The target is an HNH endonuclease family protein from Corynebacterium.

Target sequence: MQVTNLGICTTRHLLLVQTFGGSSGGCASNNAGGASGERGGVDPYTHQDMDRQNVDIDHIVPLAAAWDLGAYAWPEAQRQEFANDTLRNLVVTDSAVNREKSDATLSEWLPPVDQCAYSARFVRVIGDYGLALAEADARAAREACDI

Starting minibinder sequence: KKKKKKKLIKINFAAVDDDDDDDDDDDVSKLDIKRAFATPVTQAVFLDEEDREAFIKSADLDPDERKFQLKRMKKRLKRYKKEAEEEEEEERRR

Backbone model:
Amino acid sequence: MQVTNLGICTTRHLLLVQTFGGSSGGCASNNAGGASGERGGVDPYTHQDMDRQNVDIDHIVPLAAAWDLGAYAWPEAQRQEFANDTLRNLVVTDSAVNREKSDATLSEWLPPVDQCAYSARFVRVIGDYGLALAEADARAAREACDI
Amino acid sequence: KKKKKKKLIKINFAAVDDDDDDDDDDDVSKLDIKRAFATPVTQAVFLDEEDREAFIKSADLDPDERKFQLKRMKKRLKRYKKEAEEEEEEERRR
């Protein structure tokens, strides 16, 4: 949770407000972004407009993957930071897209658009948090960026 | 605690100290990947379920998203357990 000018917000509510705008009830009401003044949100994985009622919060580097790549060795505070890092590792995407991605790493799934940008962000999160990668994931990142 | 060792790579980024970046704005991501470099590392993959579950529950999301992530985690753990069994079987055949 984060303290904001809208009150104390869950990670989900903060991202929904940032993506769709509007907040007649503030984050404490559990209906962040549900009032007049909302805007459409564009899915960063597909470039399509999102239906606010059918979105998930996705960890770019999935939590299950991060565990196996080094998060098992972190203190609890760092695990919480990673899990709720709205700036580095979280996006709002269509629920069907998130379910297709699942807990996949770069060698297992890439979005249909902006694959180099996605891969770079994934690798940046890995590096910033001191996580590791499989060699296949590093190759996938280079291939996505034509390197 | 049961574990499986994996050969992985650690990622570091080369220092950026001036304007020698490419001016092509659609290549900013490409520049990041070019500056990344890797060193080999071996890490343990722990097969313990309880600590993994606690990690997933630390994400401040709604209950349905949490249930989905827990389901994904269990599938991933099942795959790793199968891989560890296959590796033990191969070692015994040698």

All structures and effects on binding described here were computed, and none has been tested by experiment.

## Design 1

Predicted binding strength for the Gln43Leu/Ala44Asn/Arg52Tyr/Phe68Arg variant was higher than for the starting design. In the binder's second strand, Gln43 had only grazed the target, whereas leucine packed against target Leu69 and Tyr72. Asn44 kept a backbone hydrogen bond to that tyrosine. In the second helix, Tyr52 gave up arginine's salt bridge to target Asp68 but packed on Ala64 as well as Trp67, and binder Lys6 now paired with the aspartate. Binder Arg68 gained a salt bridge to target Asp56, though it lay near the like-charged Arg99.

Better nonpolar packing may have helped, but no change was tested alone. This design became the reference.

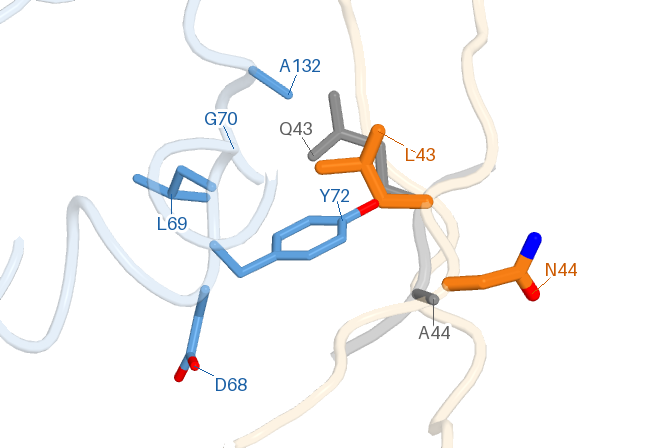
Gln43Leu and Ala44Asn near target Leu69 and Tyr72, with old side chains in gray, new ones in orange and target residues in blue. These views use one predicted model apiece and draw its polar contacts as dashes; the text goes by what most predictions agree on, which may be fewer bonds.

## Design 2

As a result of Lys6His/Ile33Thr/Phe46Ala/Ala59Val, much predicted affinity was lost. Ile33, in the binder's first helix, had packed against a patch including target Ala120, Val123 and Ala141, where the smaller, polar threonine made no lasting contact. His6 lost the salt bridge to target Asp68, and Ala46 lost a backbone hydrogen bond to target Trp67. Val59 reached target Arg79 and Ala83, but the binder as a whole shifted. The reference was kept.

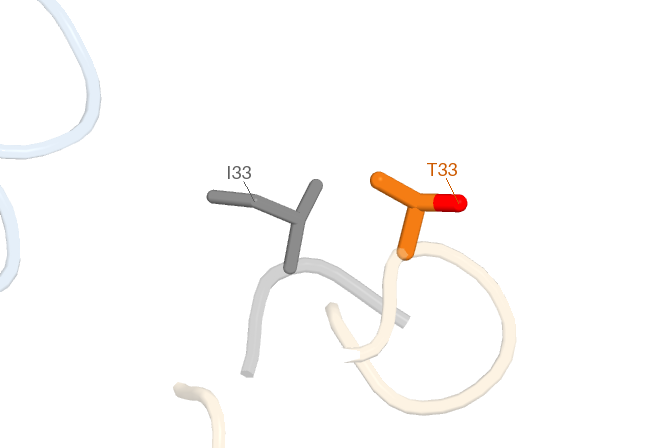
Ile33Thr, with the old binder laid onto the new pose and no target residue close enough to draw.

## Design 3

With Glu65Gln, recognition of the target was predicted to deteriorate. Glu65, in the binder's third helix, had hydrogen-bonded to target Asn98 while lying close to Asp56. Removing its charge might have relieved repulsion, but glutamine found no stable partner. The pose moved, and binder Lys6 and Leu8 lost contacts with target Asp68 and Leu69, respectively. Glutamate was retained.

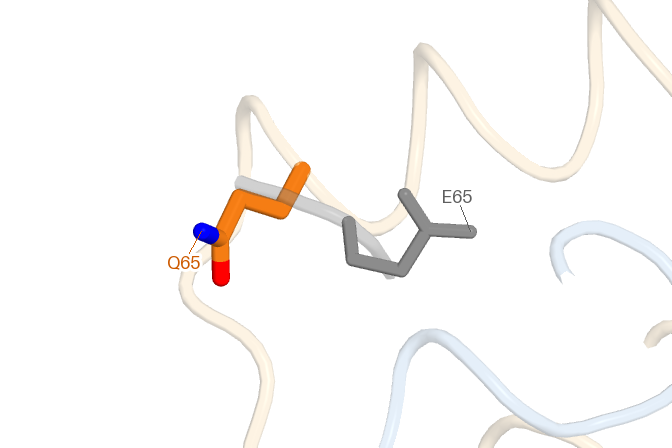
Glu65Gln, with the old binder superposed on the new pose and no target residue within drawing range.

## Design 4

The computed binding outlook for Leu8Val/Asn44Phe/Phe55Asp/Ser58Tyr was strongly negative. Phe55, in the binder's second helix, had lain among target Leu63, Trp67, Ala71, Arg79 and Phe82. Aspartate formed a salt bridge with Arg79 but, of the others, touched only Trp67, probably a poor exchange at so hydrophobic a site. Binder Val8 lost target Leu69 and Ala134, and Phe44 lost the backbone bond to target Tyr72. Tyr58 added contacts with target Glu76 and Gln80 in a shifted pose. None of these changes was kept.

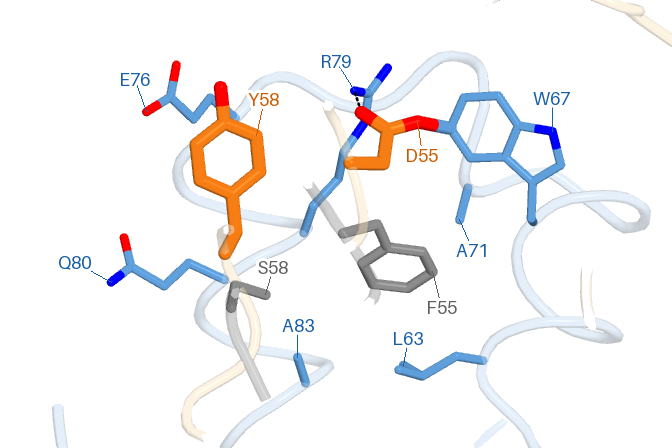
Phe55Asp and Ser58Tyr with target Leu63, Trp67, Glu76, Arg79 and Gln80.

## Design 5

For Leu47Ile/Glu65Tyr/Arg68Tyr/Arg76Gln, binding was expected to fall sharply. The binder's third helix lost the salt bridges from Arg68 to target Asp56 and from Arg76 to target Asp68, and both neutral replacements were left at the fringe of the interface. Tyr65 preserved the hydrogen bond to target Asn98, while Ile47 drew back from target Trp67. Lost charge pairing was a plausible cause, and the reference stood.

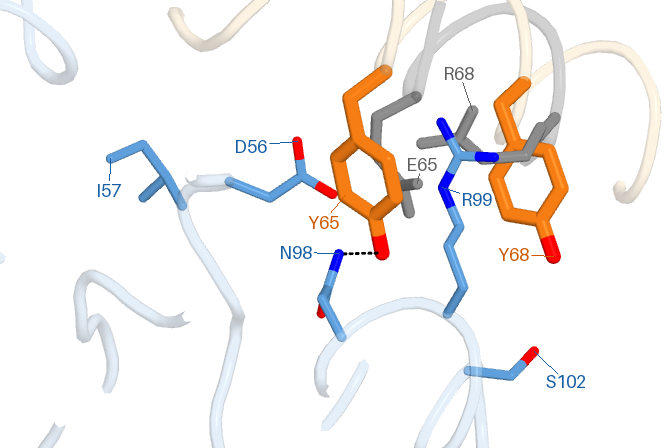
Glu65Tyr and Arg68Tyr near target Asp56, Asn98, Arg99 and Ser102.

## Design 6

Modelled binding strength for the Ser58Phe variant was far lower than for the reference. Ser58, in the binder's second helix, had made a backbone hydrogen bond to target Asn84. With phenylalanine, the binder could not be placed reliably, so no new contacts could be read. Bulk alone was an incomplete explanation, since tyrosine had kept that bond in design 4, albeit in a shifted and much poorer complex. Serine stayed.

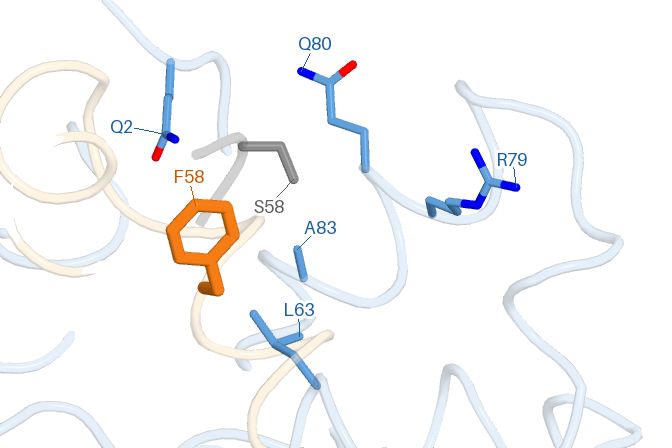
Ser58Phe laid onto the earlier design's pose, near target Leu63, Arg79, Gln80 and Ala83.

## Design 7

Leu43Lys/Leu47Ile/Phe55Val/Asp62Leu brought a large loss of predicted affinity. Binder Lys43 gave up leucine's packing on target Leu69 and Tyr72. Val55 reached only target Trp67 and Arg79, suggesting that this site needed size as well as nonpolar character. In the binder's loops, Leu62 replaced a salt bridge to target Arg12 with simple packing, and Ile47 again scarcely met target Trp67. The reference was unchanged.

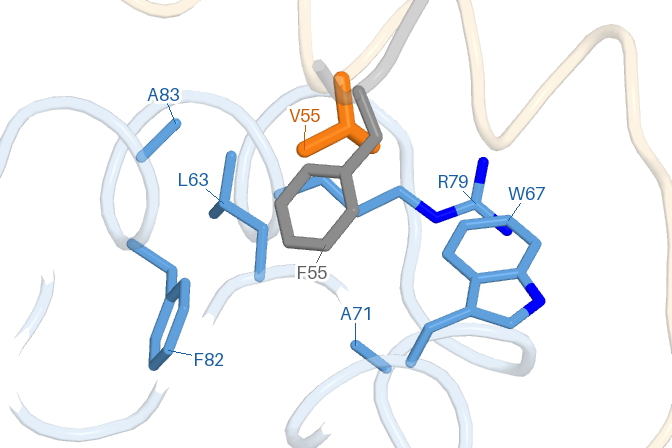
Phe55Val among target Leu63, Trp67, Ala71, Arg79 and Phe82.

## Design 8

With Ile9Leu/Asp32Leu/Arg72Ile, recognition of the target was predicted to improve. In the binder's first strand, Leu9 kept the backbone pairing with target Leu133 and the packing on Glu135, though it no longer packed on Leu133. Leu32 traded a salt bridge to target Arg124 for packing on that residue and Ala120, extending the nonpolar surface beside binder Ile33. Ile72 still touched target Asp103, without arginine's salt bridge.

Those ion pairs therefore seemed dispensable in this combination, although the gain could not be assigned to one change. This design became the reference.

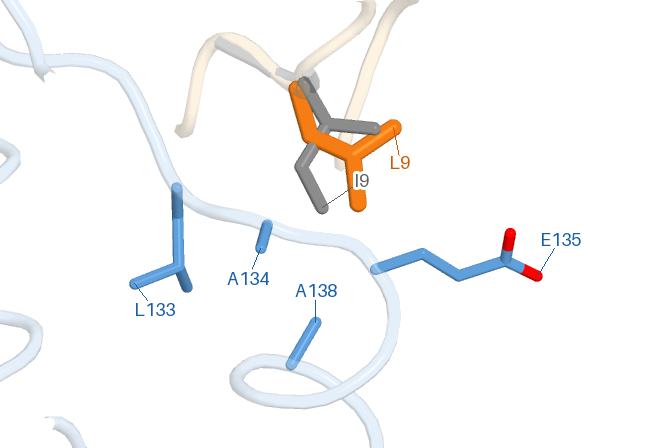
Ile9Leu beside target Leu133, Ala134, Glu135 and Ala138.

## Design 9

On the new reference, the computed outlook for Ser58Phe was strongly negative. Binder Ser58 now packed on target Gln80 besides bonding to Asn84 through the backbone. Phenylalanine again left the binder without a trustworthy placement, so the cause remained uncertain, and serine was kept.

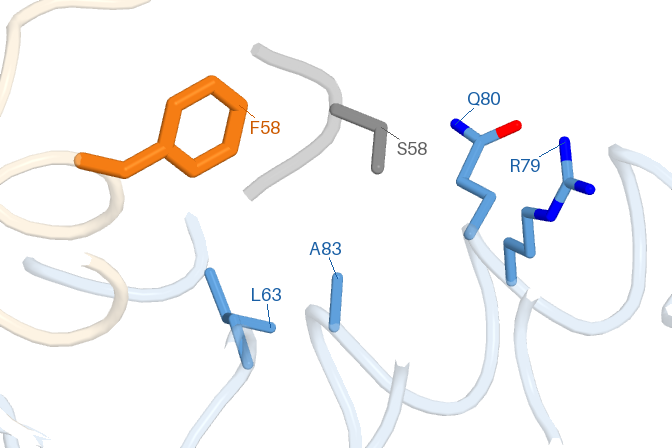
Ser58Phe superposed on the earlier design's pose, with target Leu63, Arg79, Gln80 and Ala83.

## Design 10

For Leu8Lys, binding was expected to fall. Leu8, in the binder's first strand, had rested against target Leu69, Ala132, Leu133 and Ala134. Lysine held none of these contacts, probably because its charge did not suit the nonpolar patch. The pose shifted, and the neighboring Leu9 lost its backbone pairing with the target. Leucine was retained.

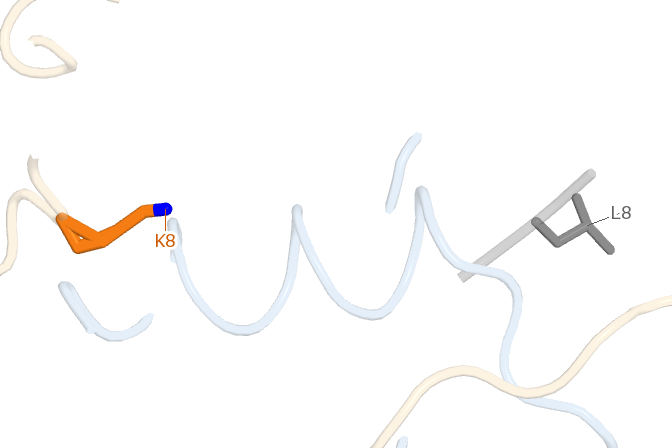
Leu8Lys, with the old binder laid onto the new pose and no target residue near enough to show.

## Design 11

Predicted binding strength for the Ile33Thr/Tyr52Phe/Glu65Lys/Tyr80Phe variant was lower than for the reference. Binder Thr33 kept only target Ile147 from isoleucine's broad patch, and Phe80 lacked the hydroxyl that had allowed a hydrogen bond to target Asp68. Phe52 still packed on target Trp67 and also reached Ala64. Lys65 kept the bond to target Asn98 and added a salt bridge to Asp58, an apparently favorable pairing that did not rescue the combination. The reference stood.

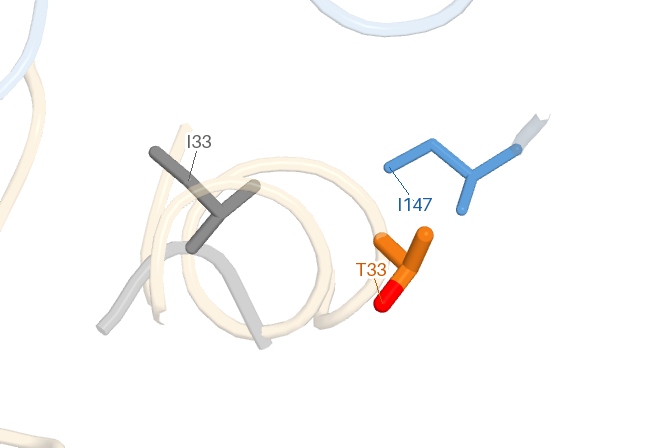
Ile33Thr near target Ile147, with the old binder laid onto the new pose.

## Design 12

As a result of Leu32Glu/Leu43Ala/Val45Pro/Phe46Glu, predicted affinity was lost. Binder Glu32 restored a salt bridge to target Arg124 but left Ala120. Along the second strand, Ala43 lost target Leu69 and hardly reached Tyr72, and Pro45 also lost that tyrosine. Glu46 still packed on it and made a backbone hydrogen bond to target Trp67. Thinner nonpolar packing may have outweighed the new polar contacts, and the changes were dropped.

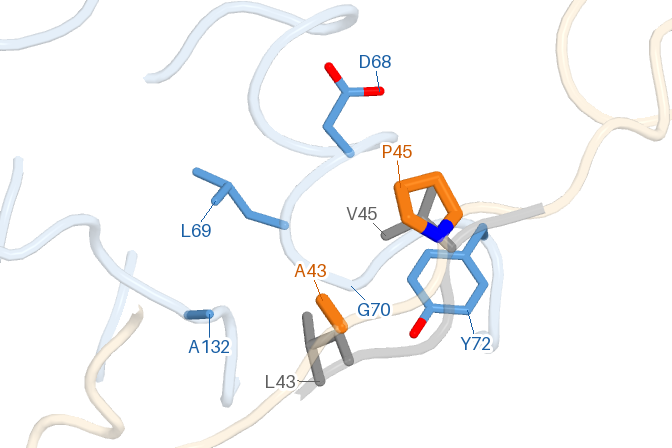
Leu43Ala and Val45Pro near target Asp68, Leu69 and Tyr72.

## Design 13

With Leu8Val/Leu9Phe/Phe13Ile/Ile56Val, recognition was predicted to deteriorate greatly. In the binder's first strand, Val8 again fell short of target Leu69. Phe9 kept the backbone pairing and added target Ala138, while Ile13 met target Gly127 and Asp128 instead of Val123 and Arg124. Binder position 56 remained marginal with either residue. The losses at positions 8 and 13 were the likeliest explanation, and the reference was kept.

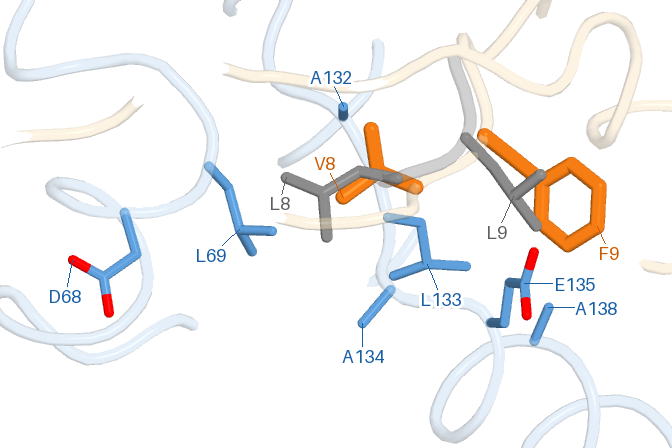
Leu8Val and Leu9Phe with target Leu69, Ala132, Leu133, Ala134 and Ala138.

## Design 14

The computed binding outlook for Leu47Val was about neutral. Leu47, in a binder loop, had packed on target Trp67, which the shorter valine only brushed. That contact appeared to matter little, which also made Leu47Ile an unlikely main cause of the losses in designs 5 and 7. The reference kept leucine.

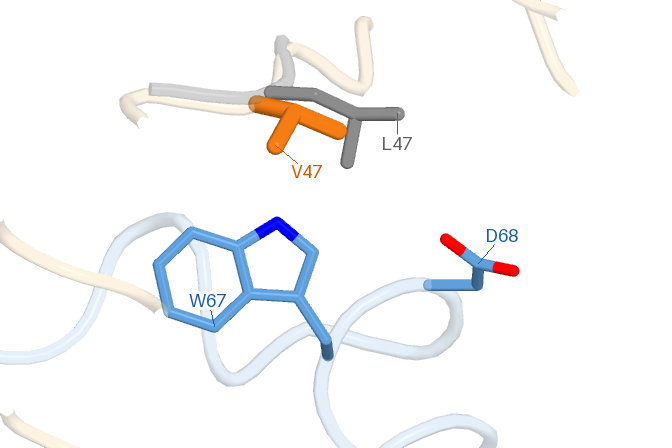
Leu47Val beside target Trp67 and Asp68.

## Design 15

For Phe46Pro, binding was expected to rise. Proline, in the binder's second strand, packed on target Tyr72 as phenylalanine had. Elsewhere, binder Asp60 gained a hydrogen bond to target Thr11 while losing one to the Arg12 backbone, Gln69 reached target Leu63, and Asp62 no longer lay near the like-charged target Asp56. The local contacts did not explain the gain, though proline's restricted backbone may have helped position the following segment. This design became the reference.

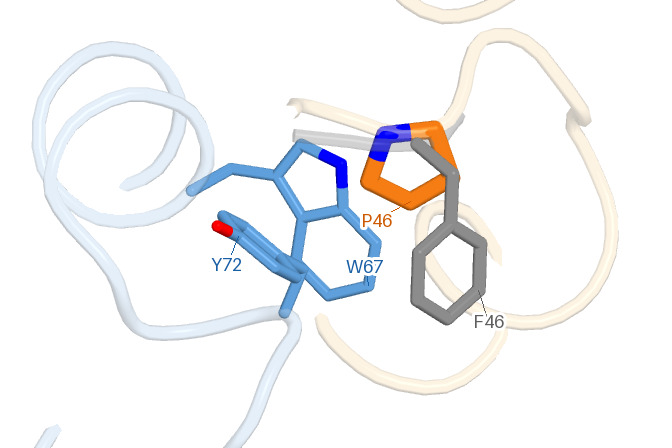
Phe46Pro beside target Trp67 and Tyr72.

## Design 16

Modelled binding strength for the Ile33Leu/Pro46Gln/Arg68Leu variant was far lower than for the reference. Binder Leu33 kept much of isoleucine's patch but lost target Arg142 and Ile147, suggesting that shape mattered there. Gln46 still packed on target Tyr72 and added a backbone bond to Trp67, while the bond from binder Asp60 to target Thr11 disappeared. Leu68 had no lasting contact, although the arginine it replaced had by then shown only a like-charge approach to target Arg99. These modest differences did not fully explain so large a fall, and the reference stood.

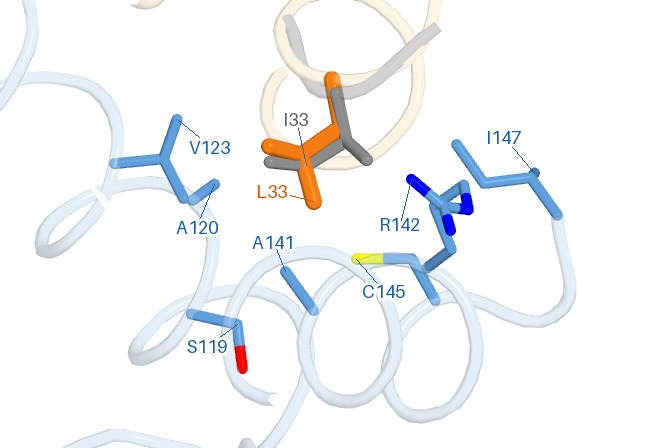
Ile33Leu among target Ala120, Val123, Ala141, Arg142, Cys145 and Ile147.

## What the predictions favored

Design 15 was the best overall, with a confidently modelled interface and predicted binding far better than at the start. It carried Ile9Leu/Asp32Leu/Gln43Leu/Ala44Asn/Phe46Pro/Arg52Tyr/Phe68Arg/Arg72Ile.

Final sequence: KKKKKKKLLKINFAAVDDDDDDDDDDDVSKLLIKRAFATPVTLNVPLDEEDYEAFIKSADLDPDERKRQLKIMKKRLKRYKKEAEEEEEEERRR

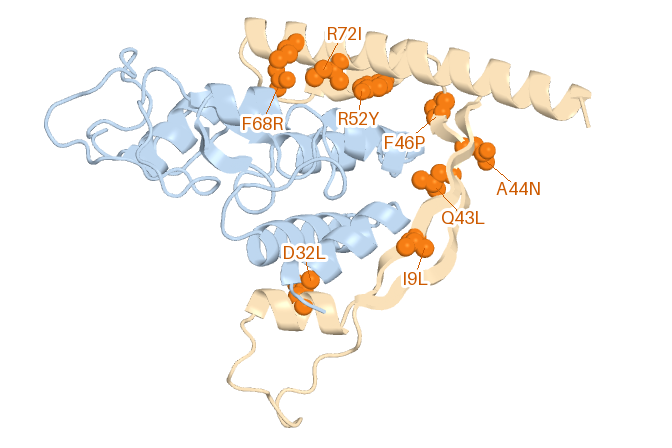
The final complex, with the target in pale blue, the binder in pale orange and side chains that differ from the start as orange spheres.

The predictions favored well-fitted nonpolar side chains at several sites. Binder Leu8 covered target Leu69 and Ala132 to Ala134, beside the backbone pairing of Leu9. Binder Phe13, Leu32 and Ile33 covered the surface around target Ala120, Val123 and Arg124. Binder Leu43, Val45 and Pro46 met target Tyr72, and the aromatic Tyr52 and Phe55 met target Trp67.

Polar contacts completed the favored interface: binder Lys6, Arg76 and Tyr80 with target Asp68, Asp60 with target Thr11, and Asp62 with target Arg12. Single changes supported leucine at binder position 8, proline at 46, serine at 58 and glutamate at 65, and showed tolerance for valine at 47. The other preferences were inferred from contacts and combined changes.

The predictions argued against lysine at position 8, phenylalanine at 58 and glutamine at 65 and, less directly, against smaller or more polar residues at 33, 43 and 55. Designs that gained a salt bridge while giving up nonpolar packing consistently fared worse.